# Changing a minibinder against an Actinomycetes N-acetyltransferase

The surface this binder covers on its target, an N-acetyltransferase from Actinomycetes, comprises an exposed β-strand edge, the neighbouring sheet and a helix alongside. The 91-residue binder lays a strand of its own against that edge.

Target sequence: MRGYGLWALEHRGSGAFLGFTGLAPMPVGVPGAGGVEVGWRLAREAWGQGYATEAAKAALAVAFDELRLDEVNSITAVLNAPSRAVMVRLGMTLSDEFEHPRIAAGSPLRPHVRYLLARPEH

Starting binder: QRNFRIRFRSDDGEETLDIEIEVNGKTLLLVQLSEEMERMARKYGFDPGSDFEEEEETEEQKRFRKLMKKYLKKIFSEEAFEKLFDSLDEQ

The two are predicted to dock like this:
């Protein structure tokens, strides 16, 4: 069993579908390739309520407690301020800046950042 | 500290990991997708490893959301999920 993948996020009370969070292998050709990343994508109606942060915390707990990973990555475009804010709120730290190899040269989305979070064991 | 519960469930012979979390008094469910649904999510640009898009949803993404709602409705008819919901509401 791989033990990780994509989770659909739903508000129980209303039944509204809010988006996705999950764990996935890091893309090939970026810093941290070979590792695992956490990510999320919420419907716009769900933004600004802490849902991405809390859902990602649960995904990270799976990564660290169930899968026993040593660290987890997250990457996004430099311009993606909302996602970077979530990464900071999760306690992740900036590790790398890079140009995403699958985004066209000249695109304002090509500059990316990689954040890291180590398993909290001491 | 954990703000969530983890549950395993069988879905078409596959074991999946579901999570329930609470955010500001609201209960959210994280329902693990089957491999087929995960593949479709990735196809329609919902891959968590893909770049953030700052634009409105595409028509393909809107259609996939409708499919996802139908999928979740099918799963949530399971009595086990309803019992879990009820137990959390009664704190």
């Amino acid at each position: 069993m791989r033990g990780y993948g994509l989770w659909a996020l739903e508000h129980r009370g209303s039944g509204a579908f809010l988006g996705f969070t999950g764990l996935a292998p890091m893309p090939v050709g970026v810093p941290g390739a070979g590792g695992v990343e956490v990510g999320w994508r919420l419907a716009r109606e769900a933004w600004g309520q802490g849902y991405a942060t809390e859902a990602a915390k649960a995904a990270l707990a799976v990564a660290f407690d169930e899968l026993r990973l040593d660290e987890v990555n997250s990457i996004t475009a430099v311009l993606n301020a909302p996602s970077r804010a979530v990464m900071v709120r999760l306690g992740m730290t900036l590790s790398d800046e890079f140009e995403h190899p699958r985004i066209a040269a000249g695109s304002p989305l090509r500059p990316h950042v990689r954040y890291l979070l180590a398993r909290p064991e001491h | 500290q954990r703000n969530f519960r983890i549950r395993f469930r069988s879905d078409d012979g596959e074991e999946t990991l579901d999570i329930e979390i609470e955010v500001n008094g609201k209960t959210l469910l994280l329902v693990q997708l089957s491999e087929e649904m995960e593949r479709m999510a990735r196809k329609y640009g919902f891959d968590p490893g893909s770049d953030f898009e700052e634009e409105e949803e595409t028509e393909e993404q809107k259609r996939f959301r409708k499919l996802m709602k139908k999928y979740l409705k099918k799963i949530f008819s399971e009595e086990a999920f309803e019992k879990l919901f009820d137990s959390l509401d009664e704190q």

Every structure and outcome here is computed, and none is measured. Changes always refer to binder residues, and the starting binder is the first running best.

## 1. L30->D and F76->H

Once L30->D and F76->H are made, the binder is predicted to grip the target far more loosely than the running best does. Binder L30, on the pairing strand, rests among target W7, L9, T21 and A55, while loop residue F76 meets target E10. The variant has no reliable placement, plausibly because aspartate brings charge into a greasy pocket, though histidine may contribute. Both changes are dropped.

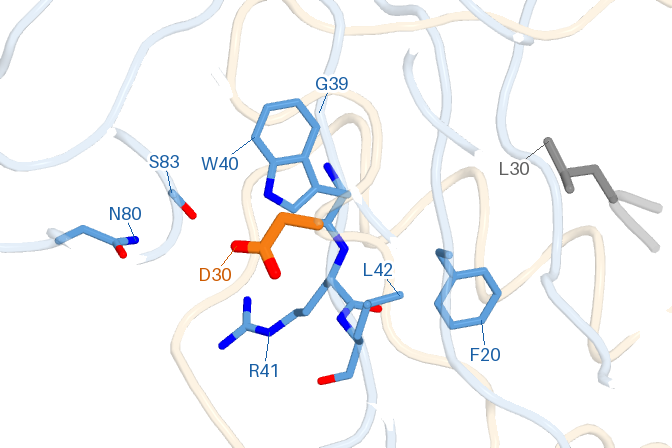
L30->D, laid onto the earlier pose near target F20, W40 and R41, with the old side chain gray, the new one orange and target residues blue. These views use one predicted model apiece and draw its polar contacts as dashes; the text goes by what most predictions agree on, which may be fewer bonds.

## 2. F4->Y, L33->N and F85->W

Summary for F4->Y, L33->N and F85->W: a predicted setback. Binder F4 lies against target helix residues A58 and A61, L33 against target L6 and F20, and F85 against target R12. The variant's position is uncertain. Polar asparagine may suit its hydrophobic neighbours poorly, but no change is isolated, and none is kept.

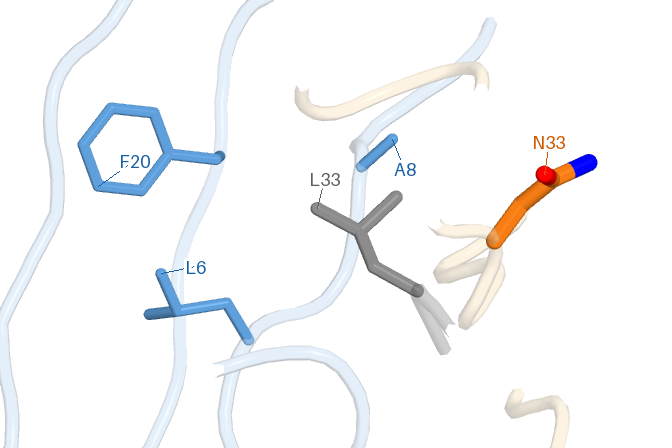
L33->N beside target L6, A8 and F20.

## 3. E38->L and F64->M

With E38->L and F64->M, the modelled complex seems more loosely bound. In the binder's first helix, E38 forms a salt bridge with target R2; in its second, F64 touches target F20. Leucine cannot hydrogen-bond through its side chain, and methionine lacks the ring, but without a dependable pose the cause stays open. Both are discarded.

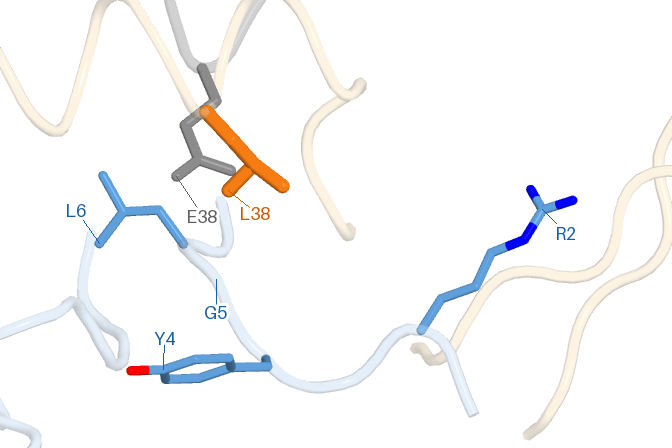
E38->L near target R2, G5 and L6.

## 4. L17->I and E38->N

L17->I and E38->N, applied to this binder, yield a tighter predicted binder of the target. Strand residue I17 keeps the backbone hydrogen bond to target W7 and the contact with V62, and adds target R2, G3 and E66. N38 trades the salt bridge for a hydrogen bond to the target L6 backbone, while binder E15 now pairs with target R2. The original salt bridge thus looks dispensable. Both changes enter the running best.

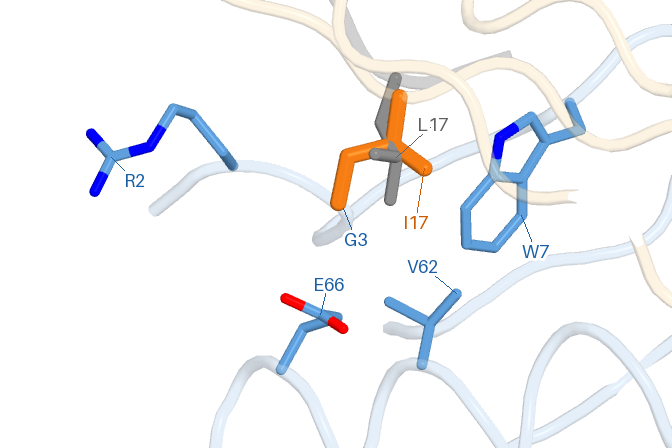
L17->I among target R2, G3, W7, V62 and E66.

## 5. V23->H and A80->S

Consider V23->H and A80->S, which are predicted to improve binding. On the binder's second strand, H23 retains valine's contacts with target Y51 and E54 and adds a hydrogen bond to the target Q49 backbone. A polar ring probably suits this partly polar spot. Position 80, in the third helix, has no lasting contact before or after. Both carry forward.

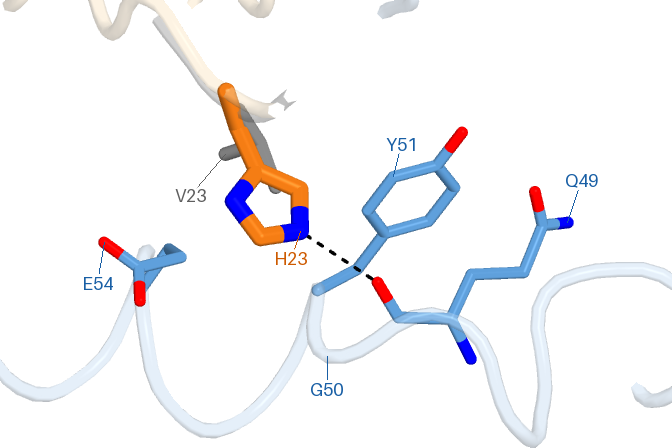
V23->H beside target Q49, Y51 and E54.

## 6. I21->V and H23->S

Once I21->V and H23->S are made, the expected grip is much looser than that of the running best. Both shorten strand side chains that reach target E54, and serine may be too short to replace histidine's bond to target Q49. No convincing pose emerges to test this, and both are dropped.

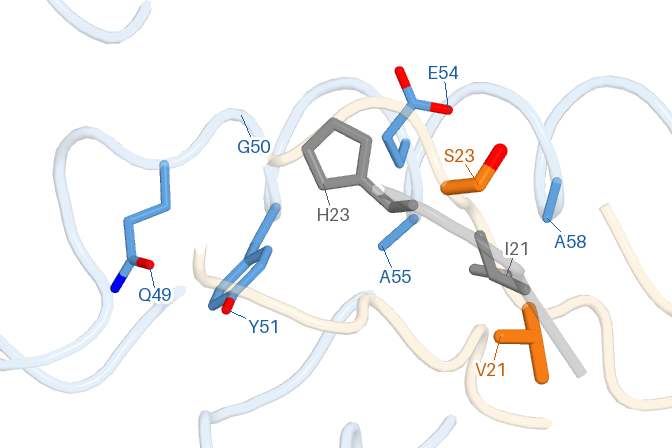
I21->V and H23->S, laid onto the earlier pose near target Q49, Y51 and E54.

## 7. V31->F and Q32->R

Summary for V31->F and Q32->R: a large predicted setback. Binder V31 pairs its backbone with target A8, while Q32 touches target W7 and hydrogen-bonds to the backbone of G3 and Y4. Bulkier side chains might disrupt this stretch of pairing, although the variant cannot be placed reliably. Neither stays.

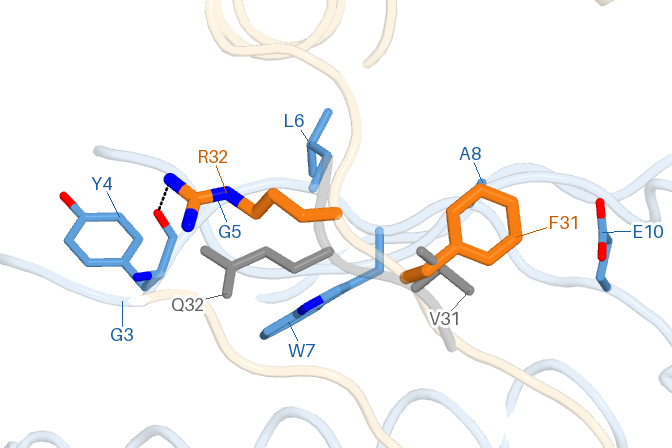
V31->F and Q32->R near target G3, Y4, W7 and A8.

## 8. D47->G, D51->F and L84->F

With D47->G, D51->F and L84->F, the modelled complex seems far more loosely bound. Binder loop residue D47 and helix residue L84 have no persistent target contact, and D51 only grazes target R41, T76 and N80. These sparse contacts do not explain the loss of a defined pose. The set is discarded.

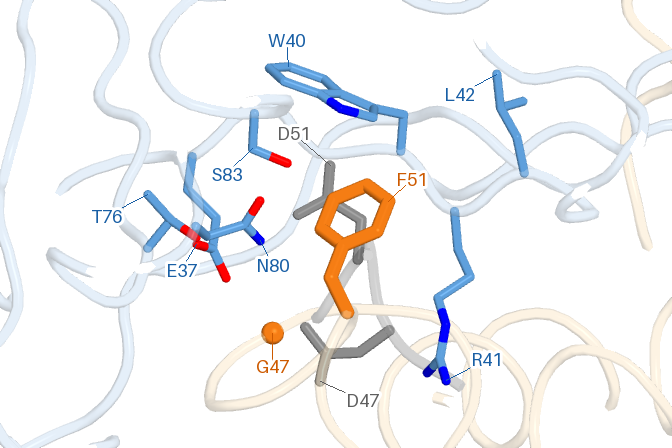
D47->G and D51->F near target E37, R41, T76 and N80.

## 9. F8->K, L29->D and V31->K

F8->K, L29->D and V31->K, applied together, yield a much looser predicted binder. Binder F8 touches target R2 and E66, while L29 and V31 pair their backbones with target E10 and A8. The variant's placement is unresolved. Aspartate, a poor strand former, could also be repelled by target E10, but blame cannot be assigned. The running best stands.

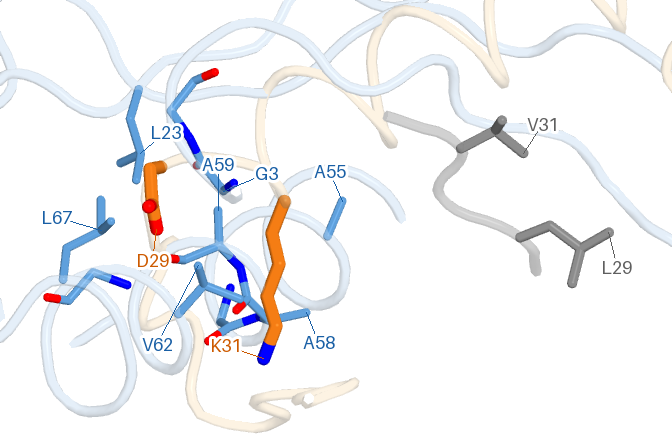
L29->D and V31->K, laid onto the earlier pose near target Y4, A58 and V62.

## 10. L33->Y and F52->I

Consider L33->Y and F52->I, which are predicted to worsen binding greatly. Binder Y33 touches target A8 and F20 but loses leucine's backbone bond and contact with target L6. Loop residue 52 leaves target W47 and N80 and merely brushes R102. The binder shifts, perhaps because tyrosine is too large for the end of the strand pairing. Both are dropped.

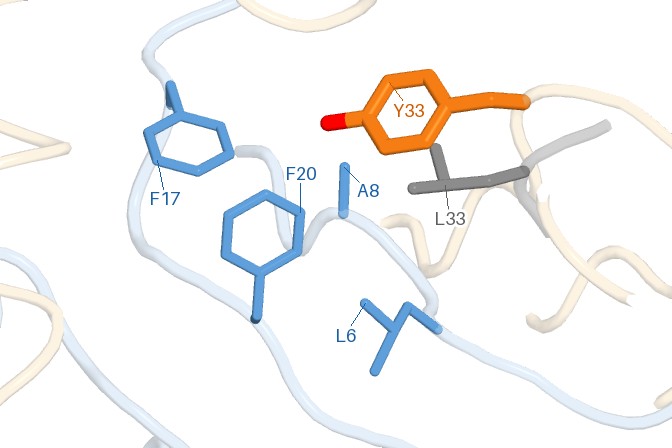
L33->Y among target L6, A8, F17 and F20.

## 11. V31->K and S77->K

Once V31->K and S77->K are made, the binder is expected to grip more tightly than the running best does. K31 keeps the backbone pairing with target A8 and adds a salt bridge to target E10, a likely source of the gain. Loop position 77 makes no stable contact in either form. Lysine at 31 therefore seems unlikely to explain step 9 alone. Both carry forward.

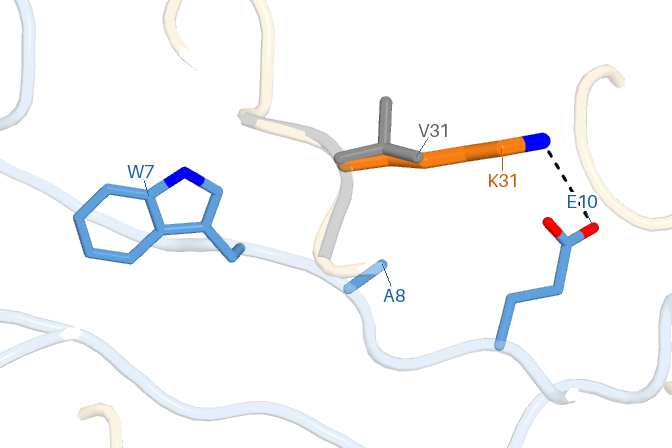
V31->K beside target W7, A8 and E10.

## 12. E54->L and L88->E

Summary for E54->L and L88->E: neutral for predicted binding. Binder loop position 54 stays clear of the target. In the third helix, L88 touches target F17, F20, R41 and L42, whereas E88 makes no lasting contact. The contacts do not explain why that loss costs so little. Neither change is kept.

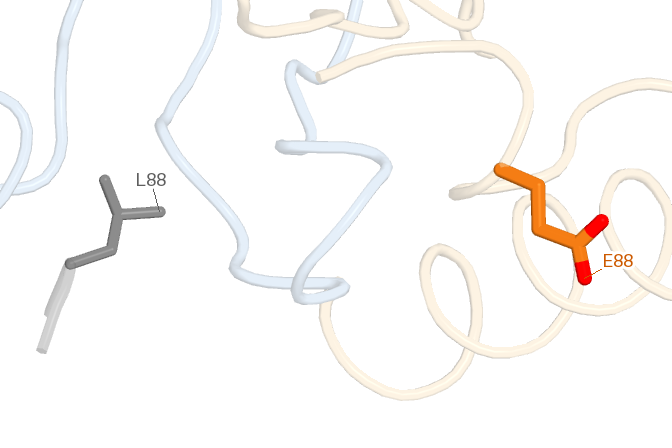
L88->E, with the old binder laid onto the new pose and no target residue close enough to draw.

## 13. E57->L and L84->F

With E57->L and L84->F, the modelled complex seems more tightly bound. Binder loop position 57 remains out of contact. L84 by now touches target F17, A43 and E45; phenylalanine gives up E45 but adds F20, R41 and L42. The larger ring plausibly fills this mostly hydrophobic patch better, although it was also part of the losing set in step 8. Both changes join the running best.

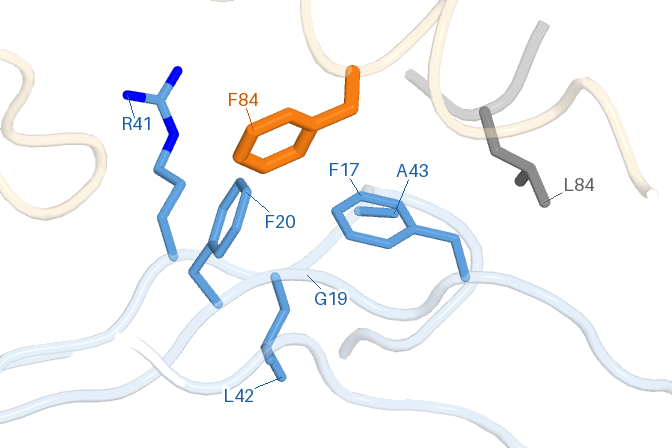
L84->F among target F17, F20, R41, L42 and A43, with the old binder laid onto the new pose.

## 14. E20->Q and D51->Q

E20->Q and D51->Q, applied to this binder, yield a looser predicted binder of the target. Strand residue E20 forms a salt bridge with target R12, which neutral glutamine only skims. Binder D51 here hydrogen-bonds to target T76, A77 and N80, and Q51 loses these links. Either loss could matter, and both changes are dropped.

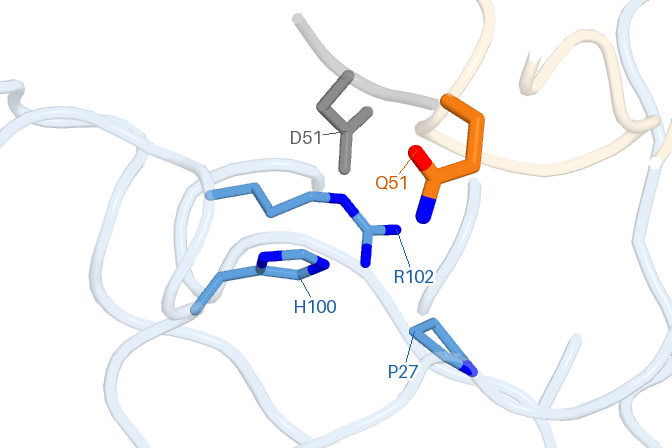
D51->Q near target P27, H100 and R102, with the old binder laid onto the new pose.

## 15. D47->G, F81->V and S87->D

Consider D47->G, F81->V and S87->D, which are predicted to improve binding. Glycine removes a negative charge near target E37, and V81 preserves contact with target F17. Where binder S87 grazed target R41, D87 forms a salt bridge with target R44, despite the like charge of nearby E45. Better charge matching may outweigh binder D51's lost bond to target T76. All three carry forward.

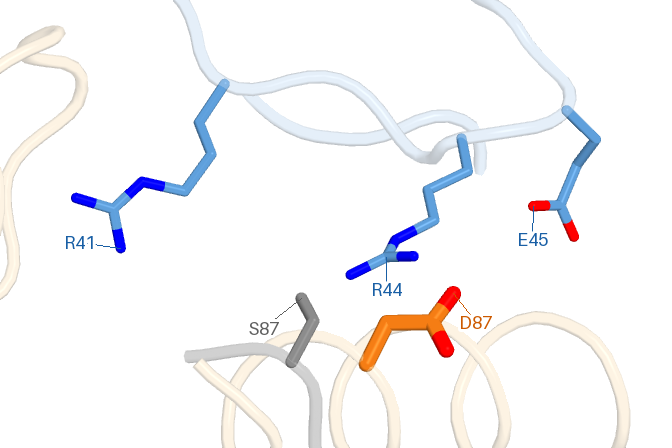
S87->D beside target R41, R44 and E45.

## 16. F76->L and F84->L

Once F76->L and F84->L are made, the predicted grip is far looser than that of the running best. Binder L76 keeps target E10 and F17 but loses A8. L84 retains only target F17 and A43, releasing G19, F20, R41 and L42, and binder D87's salt bridge also disappears. Leucine apparently covers this face less well than the rings do, consistent with step 13. Both phenylalanines stay.

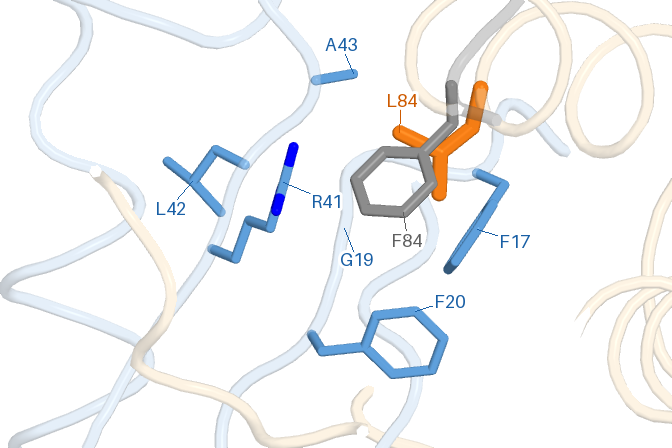
F84->L near target F17, F20, R41, L42 and A43.

## 17. T27->F and P48->D

Summary for T27->F and P48->D: a predicted setback. Binder F27 keeps threonine's backbone pairing and contact with target R12. Loop residue P48 nestles among target L6, T21, G22, A24 and G39 and bonds to the W40 backbone; aspartate keeps none of this. A charge in that largely nonpolar niche is the likelier cause, though binder E20 also loses its salt bridge. Both are discarded.

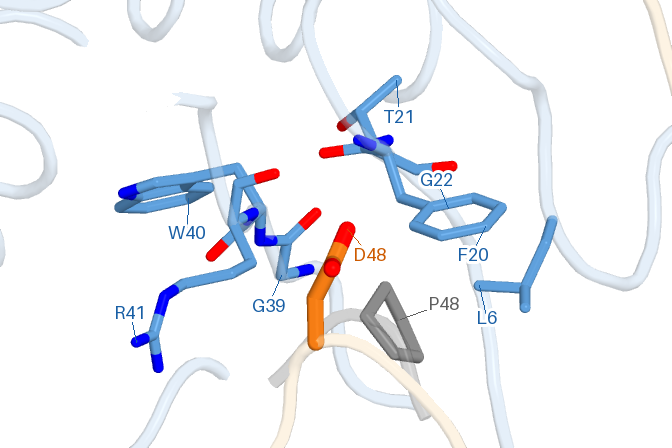
P48->D near target L6, T21, G22, G39 and W40.

## 18. D51->F and E90->N

With D51->F and E90->N, the modelled complex seems about as tightly bound. Binder D51 now only brushes target R41, and F51 has no lasting contact. Position 90, at the end of the third helix, has none before or after. With little interface involved, a neutral result is reasonable, and neither change is kept.

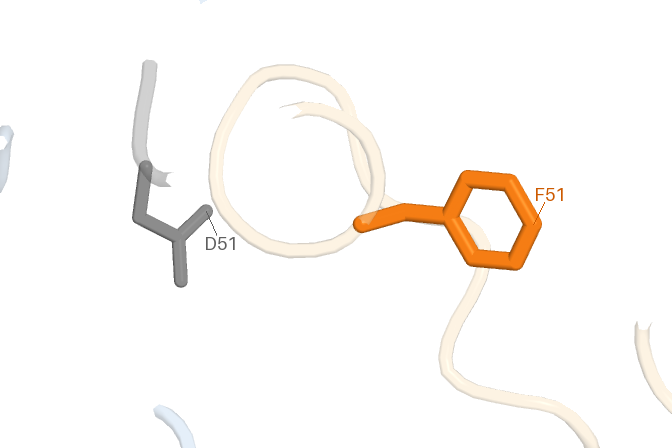
D51->F, with the old binder laid onto the new pose and no target residue close enough to draw.

## What this target wants from a binder

The best design overall comes from step 15. It is predicted to bind far better than the start, with a confidently modelled interface.

Final binder: QRNFRIRFRSDDGEETIDIEIEHNGKTLLLKQLSEEMNRMARKYGFGPGSDFEEEELTEEQKRFRKLMKKYLKKIFKEESVEKFFDDLDEQ

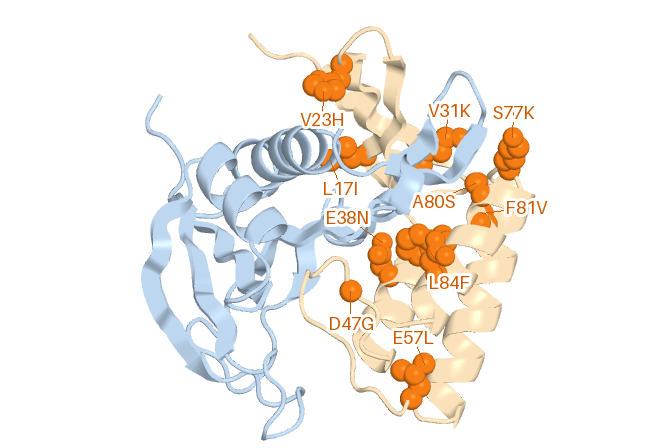
The final complex, with the target pale blue, the binder pale orange and side chains that differ from the start as orange spheres.

The predictions favor a binder strand, positions 27 to 33, paired with target L6 to R12, with leucine at 30 and 33. Hydrophobic F4, I17 and I19 on the binder cover target W7 and the adjacent helix. Aromatic F76 and F84 cover the face around target F17 and F20, and compact P48 fills the niche beside target G22.

Around this core, the predictions favor matched polar groups: binder K31 for target E10, E20 for target R12, D87 for target R44, and H23 and N38 for the target backbone.

They disfavor designs with aspartate at binder 29, 30 or 48, asparagine or tyrosine at 33, shorter side chains at 21 and 23, or loss of the phenylalanines at 76 and 84. Every step combines changes, so each preference is an inference that may depend on the surrounding sequence.